Scientist: What are the two sequences?

Colleague: The target is an HTH arsR-type domain-containing protein: MVDLELDSRRAIYQQIADSPGVHFRALLDELDYAKGTIQYQLRWLADEGLVEVSNDGQYTRYYPAADFDDADQAVMNALRREYSRRVIAHLIADGPLSTTALSNRLGKSQSTVSWHLSNLAESNLVTKQRDGRRVVYEVSDADRVKYLYTVYQQSFTDRVVDRILGLWEGY

The starting binder is a nanobody, numbered sequentially along its chain: QVQLQESGGGLVQAGGSLRLSCAASGSVSNILRMGWYRQAPGKQREFVAISGSRYTVSAGSVKGRFTISRDNAKNTVYLQMNSLEPEDTAVYYCNVKLIRSDYWGQGTQVTVSA

Every structure here is a prediction, and every binding outcome is computed from it rather than measured.

Scientist: Where does the nanobody sit?

Colleague: On a mostly helical site. CDR1 and CDR2 meet the target's Arg10 to Asp18 stretch, while CDR2 and the framework cover target Tyr147 to Gln154. CDR3 reaches target Leu4, Tyr13, Glu48, Leu50 and Asp67. Each trial alters the template, meaning the best binder so far.

Scientist: With leucine 32 to asparagine and arginine 100 to histidine, is binding tightened or loosened?

Colleague: Greatly loosened, by the look of the prediction. In the template, Leu32 rests against target Tyr13 and Ala17, while Arg100 touches target Leu50 and hydrogen-bonds to the Glu48 backbone. The variant cannot be placed reliably. Asparagine may be too polar or histidine too short.

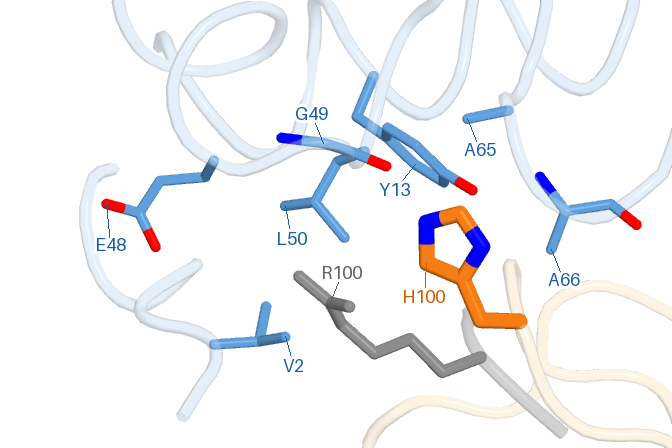
Arginine 100 (gray) to histidine (orange), overlaid on the template's pose near target Glu48 and Leu50 (blue). In every panel, a dashed line is a polar contact in that particular model; the text follows the consensus of the predictions, so the two can differ.

Scientist: Is serine 29 to histidine with serine 53 to glutamine an improvement?

Colleague: No, it's a large predicted step backward, with no dependable placement. Binder Ser29 has no steady contact, but Ser53 in CDR2 sits against target Gln14 and hydrogen-bonds to Asp18. Glutamine might crowd that spot, though its effect isn't isolated.

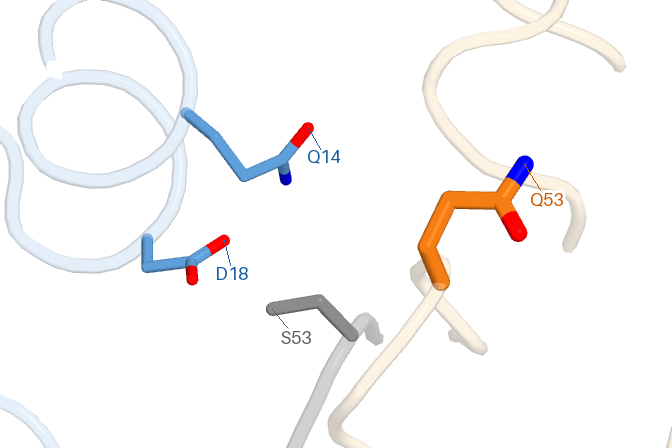
Serine 53 to glutamine, beside target Gln14 and Asp18.

Scientist: Does arginine 100 to leucine alone leave binding unchanged?

Colleague: No, predicted binding goes down, and the pose becomes uncertain. Leucine's side chain cannot hydrogen-bond to target Glu48, and greasiness alone seems insufficient at this CDR3 position.

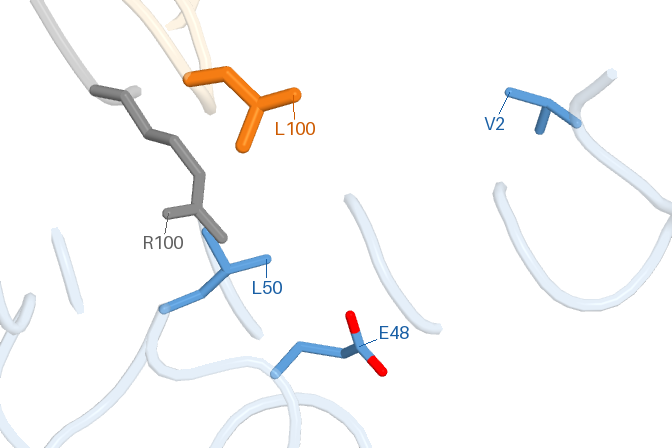
Arginine 100 to leucine, near target Val2, Glu48 and Leu50.

Scientist: Should I expect arginine 33 to methionine with valine 57 to methionine to boost binding?

Colleague: No, expect a steep decline. Binder Arg33 hydrogen-bonds to target Tyr152, and binder Val57 nestles against target Thr150, Val151 and Gln153. Lost polarity or added length could be responsible, but there is no trustworthy pose to consult.

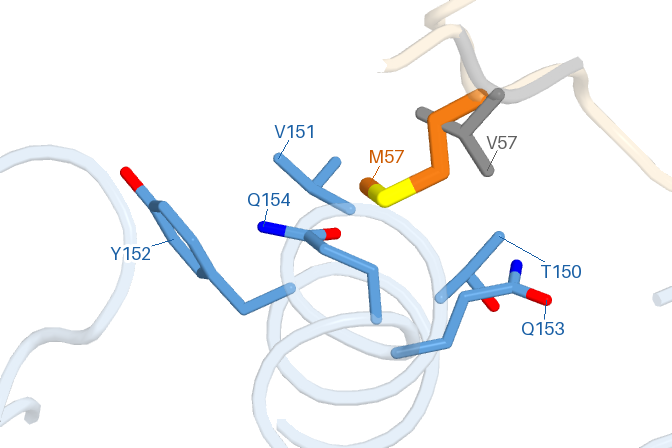
Valine 57 to methionine, overlaid on the template's pose near target Thr150, Val151 and Gln153.

Scientist: Do serine 53 to lysine and tyrosine 55 to threonine tighten or loosen binding?

Colleague: They loosen it sharply in the prediction, leaving the placement unresolved. Both original CDR2 residues touch target Asp18, and the tyrosine also meets target Gln154. Lysine could in principle pair with aspartate, but its bulk or the missing ring may outweigh that.

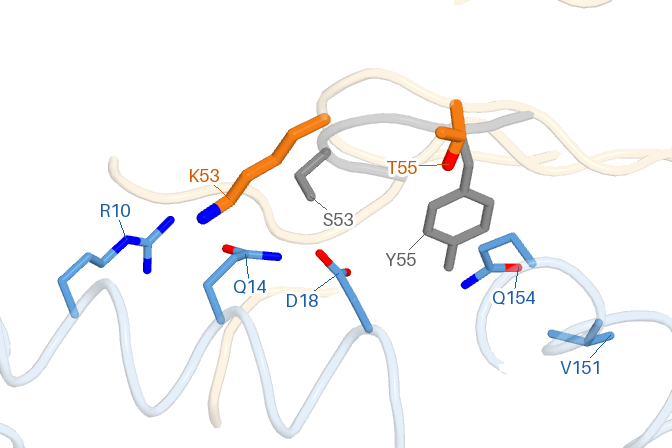
Serine 53 to lysine and tyrosine 55 to threonine, overlaid on the template's pose near target Gln14, Asp18 and Gln154.

Scientist: Does asparagine 30 to arginine with leucine 32 to glutamine improve on the template?

Colleague: No, it's predicted to be far worse, without a convincing pose. Asn30 in CDR1 hydrogen-bonds to target Arg10, so arginine could bring like charges together. Glutamine may also suit target Tyr13 and Ala17 less than leucine does.

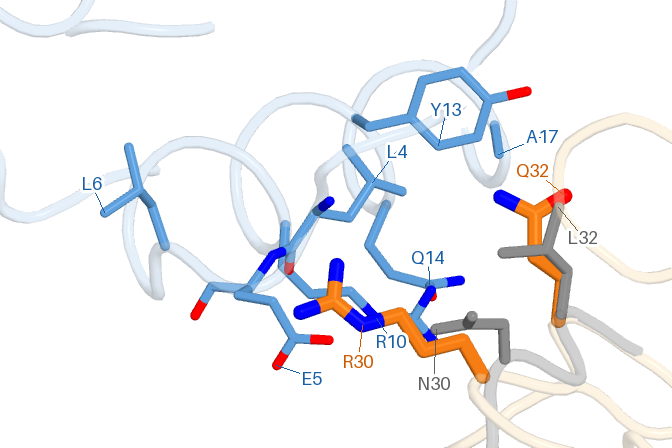
Asparagine 30 to arginine and leucine 32 to glutamine, overlaid on the template's pose near target Arg10, Tyr13 and Ala17.

Scientist: Does serine 53 to glycine leave binding unchanged?

Colleague: No, computed binding goes up, and this becomes the template. Gly53 hydrogen-bonds to target Asp18 through its backbone, so dropping the side chain may let the loop fit the helix better. Binder Leu32 gains contact with target Gln14, while binder Gly60 loses a backbone hydrogen bond to target Gly170.

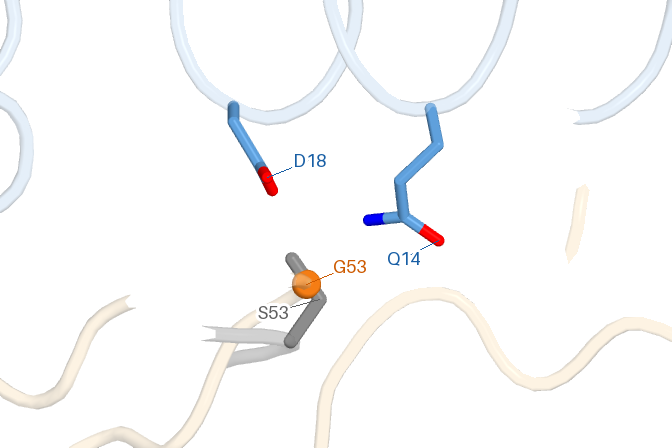
Serine 53 to glycine, beside target Gln14 and Asp18.

Scientist: Should I expect a boost from glycine 53 to serine with tyrosine 55 to lysine?

Colleague: No, expect a decline. The nanobody sits differently, with both positions leaving target Asp18. Ser53 hydrogen-bonds to target Ala66 and Asp67, while Lys55 forms a salt bridge with target Glu52 and contacts Ala65 and Ala66. Only the lysine distinguishes this variant from the starting binder, so it probably drives the move.

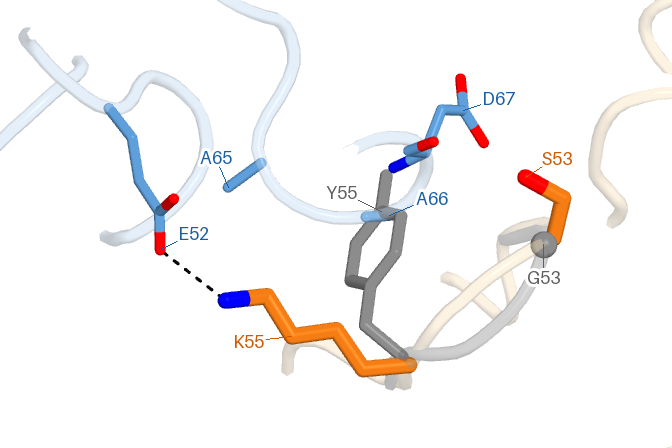
Glycine 53 to serine and tyrosine 55 to lysine near target Glu52, Ala66 and Asp67, with the template overlaid on the new pose.

Scientist: With isoleucine 50 to methionine, is binding tightened or loosened?

Colleague: Much loosened, going by the prediction, which finds no secure placement. Ile50 in CDR2 leans on target Val151. Both side chains are hydrophobic, so isoleucine's particular shape seems to matter.

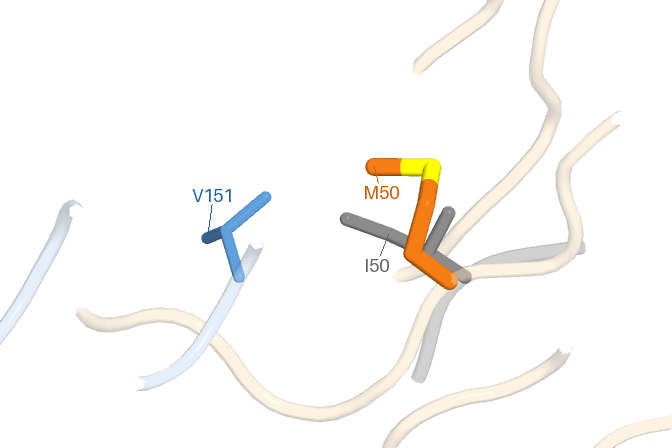
Isoleucine 50 to methionine, beside target Val151.

Scientist: Is isoleucine 50 to valine with isoleucine 99 to threonine an improvement?

Colleague: No, it's a big step backward in predicted binding, and the pose is doubtful. Valine trims the side chain facing target Val151, while threonine puts a smaller, polar group where binder Ile99 meets target Tyr13 and Leu50. Either could weaken hydrophobic packing.

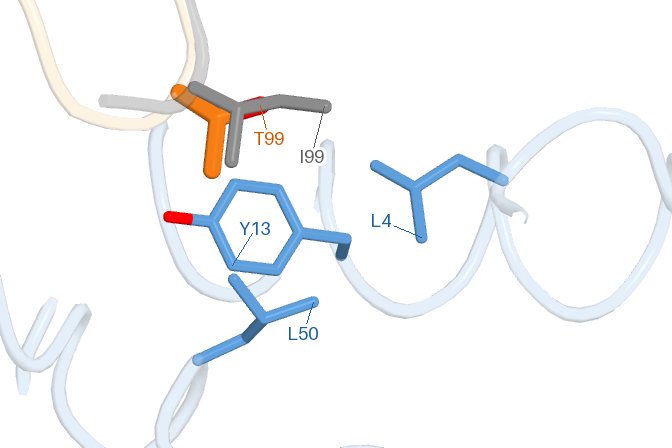
Isoleucine 99 to threonine, overlaid on the template's pose near target Leu4, Tyr13 and Leu50.

Scientist: Do leucine 32 to valine and arginine 100 to lysine leave binding unchanged?

Colleague: No, modelled binding rises, and both substitutions join the template. Val32 keeps contact with target Tyr13 and a backbone hydrogen bond to Gln14. Lys100 keeps target Leu50 and adds Val2. Binder Ile99 also gains Val2, and binder Asn30 hydrogen-bonds to that residue's backbone. Engaging the target's N-terminus may explain the pair's gain.

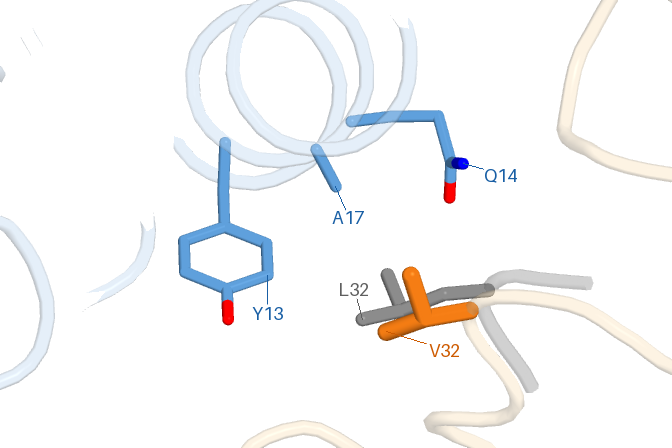
Leucine 32 to valine, near target Tyr13, Gln14 and Ala17.

Scientist: Should asparagine 30 to serine with leucine 98 to valine boost binding?

Colleague: No, expect a large decline. Binder Asn30 bonds to the target's Val2 backbone, and Leu98 in CDR3 touches target Met1. Neither replacement keeps a steady contact, probably because both are shorter.

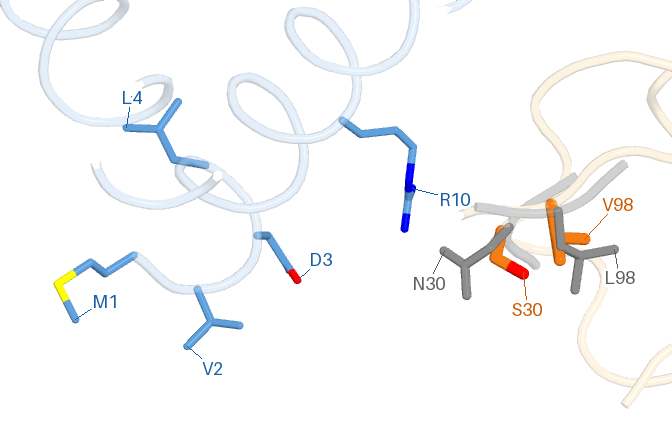
Asparagine 30 to serine and leucine 98 to valine, near target Met1 and Val2.

Scientist: With arginine 33 to lysine and tyrosine 55 to tryptophan, is binding tightened or loosened?

Colleague: Tightened, according to the prediction, so both carry forward. Trp55 retains target Asp18 and Gln154, adding a hydrogen bond to Asp18 and contact with Tyr152. Lys33 in CDR1 loses arginine's hydrogen bond and only grazes target Tyr152. The broader ring and its NH plausibly compensate, though neither substitution is tested alone.

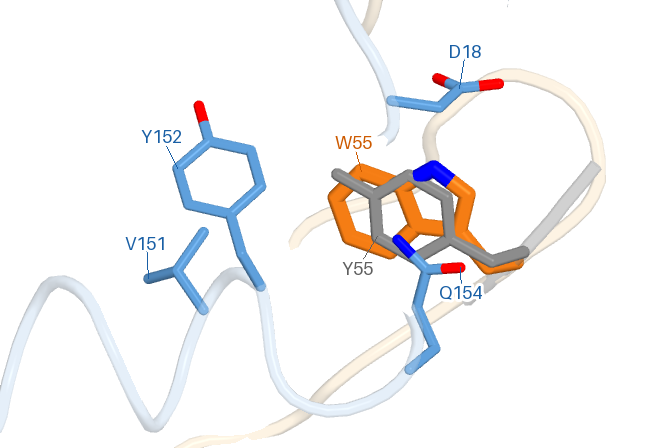
Tyrosine 55 to tryptophan, near target Asp18, Tyr152 and Gln154.

Scientist: Is glycine 53 to threonine with lysine 97 to phenylalanine an improvement?

Colleague: No, it's a major predicted setback, with no reliable pose. Threonine may crowd the backbone's approach to target Asp18, and phenylalanine cannot replace the salt bridge from Lys97 in CDR3 to target Asp67.

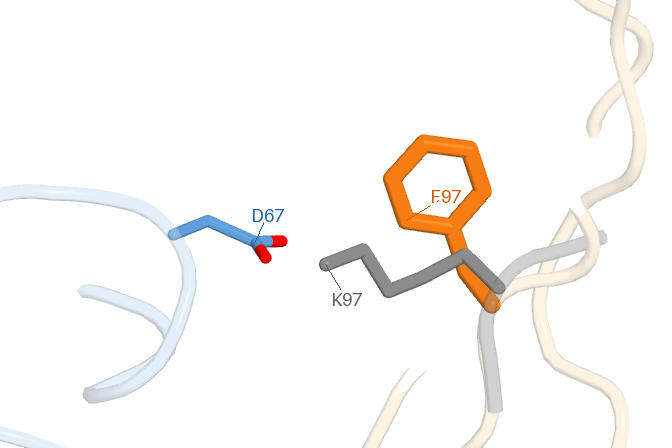
Lysine 97 to phenylalanine, beside target Asp67.

Scientist: Do isoleucine 31 to leucine and valine 57 to tryptophan leave binding unchanged?

Colleague: No, predicted binding falls steeply, and the placement is unclear. Binder Ile31 only brushes target Gln14, whereas Val57 fits against target Val151 and Gln153. Tryptophan may be too bulky there, though the CDR1 substitution could contribute.

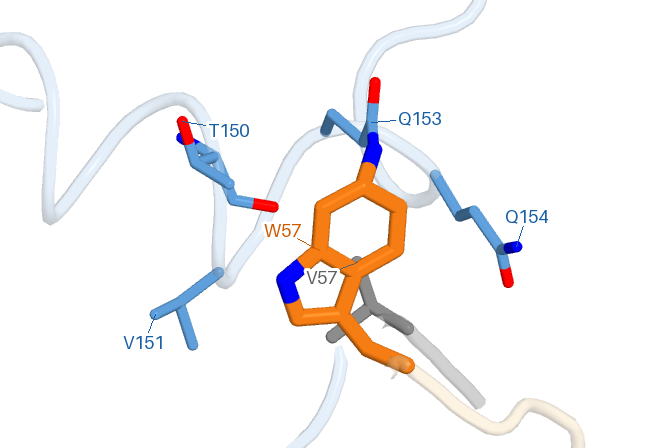
Valine 57 to tryptophan, overlaid on the template's pose near target Val151 and Gln153.

Scientist: Should I expect valine 32 to leucine with lysine 100 to arginine to boost binding?

Colleague: No, expect a decline. Leu32 adds packing against target Tyr13, Arg100 hydrogen-bonds to target Glu48's backbone, and binder Lys33 bonds to target Tyr152, although binder Trp55 loses touch with it. These contacts don't readily explain the drop, but it agrees with the earlier preference for valine and lysine together.

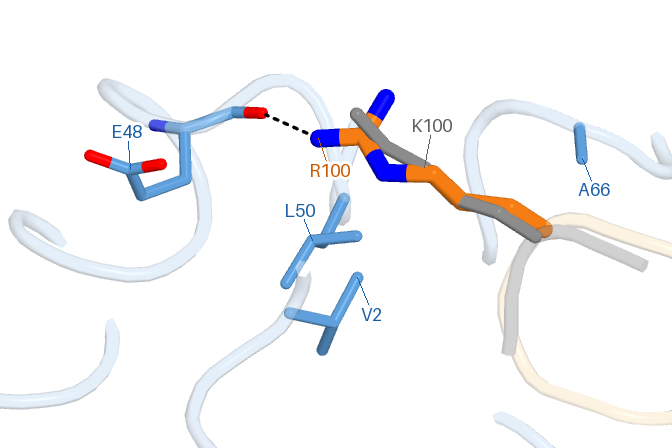
Lysine 100 to arginine, near target Val2, Glu48 and Leu50.

Scientist: Which design comes out best?

Colleague: The one combining leucine 32 to valine, arginine 33 to lysine, serine 53 to glycine, tyrosine 55 to tryptophan and arginine 100 to lysine. Its interface is confidently modelled, and its predicted binding is far better than at the start: QVQLQESGGGLVQAGGSLRLSCAASGSVSNIVKMGWYRQAPGKQREFVAISGGRWTVSAGSVKGRFTISRDNAKNTVYLQMNSLEPEDTAVYYCNVKLIKSDYWGQGTQVTVSA

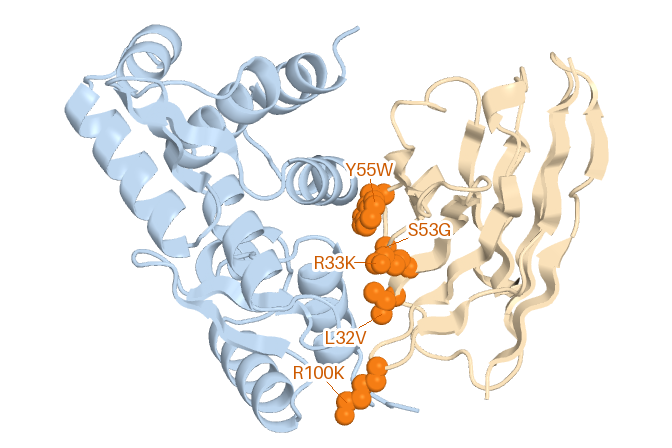
The final complex, with the target pale blue, the binder pale orange and the substituted side chains as orange spheres.

Scientist: So what does this target want from a binder?

Colleague: Facing target Asp18, the predictions favor glycine at binder position 53 and tryptophan at 55, the latter tested alongside Lys33. Around target Tyr147 and Val151, they favor keeping the branched, hydrophobic Ile50 and Val57, supported by framework Tyr37 and Phe47, which no trial varies.

They also favor binder Val32 and Lys100 together, with Asn30, Ile99 and Lys100 gathered around target Val2, and a positive Lys97 opposite target Asp67.

They discourage bulk at binder positions 53 and 57, methionine at 50, lysine at 55, leucine at 100, polar residues at 32 and 99, and shorter ones at 30 and 98. Much of that rests on paired substitutions, so the clearest evidence concerns positions 50, 53 and 100.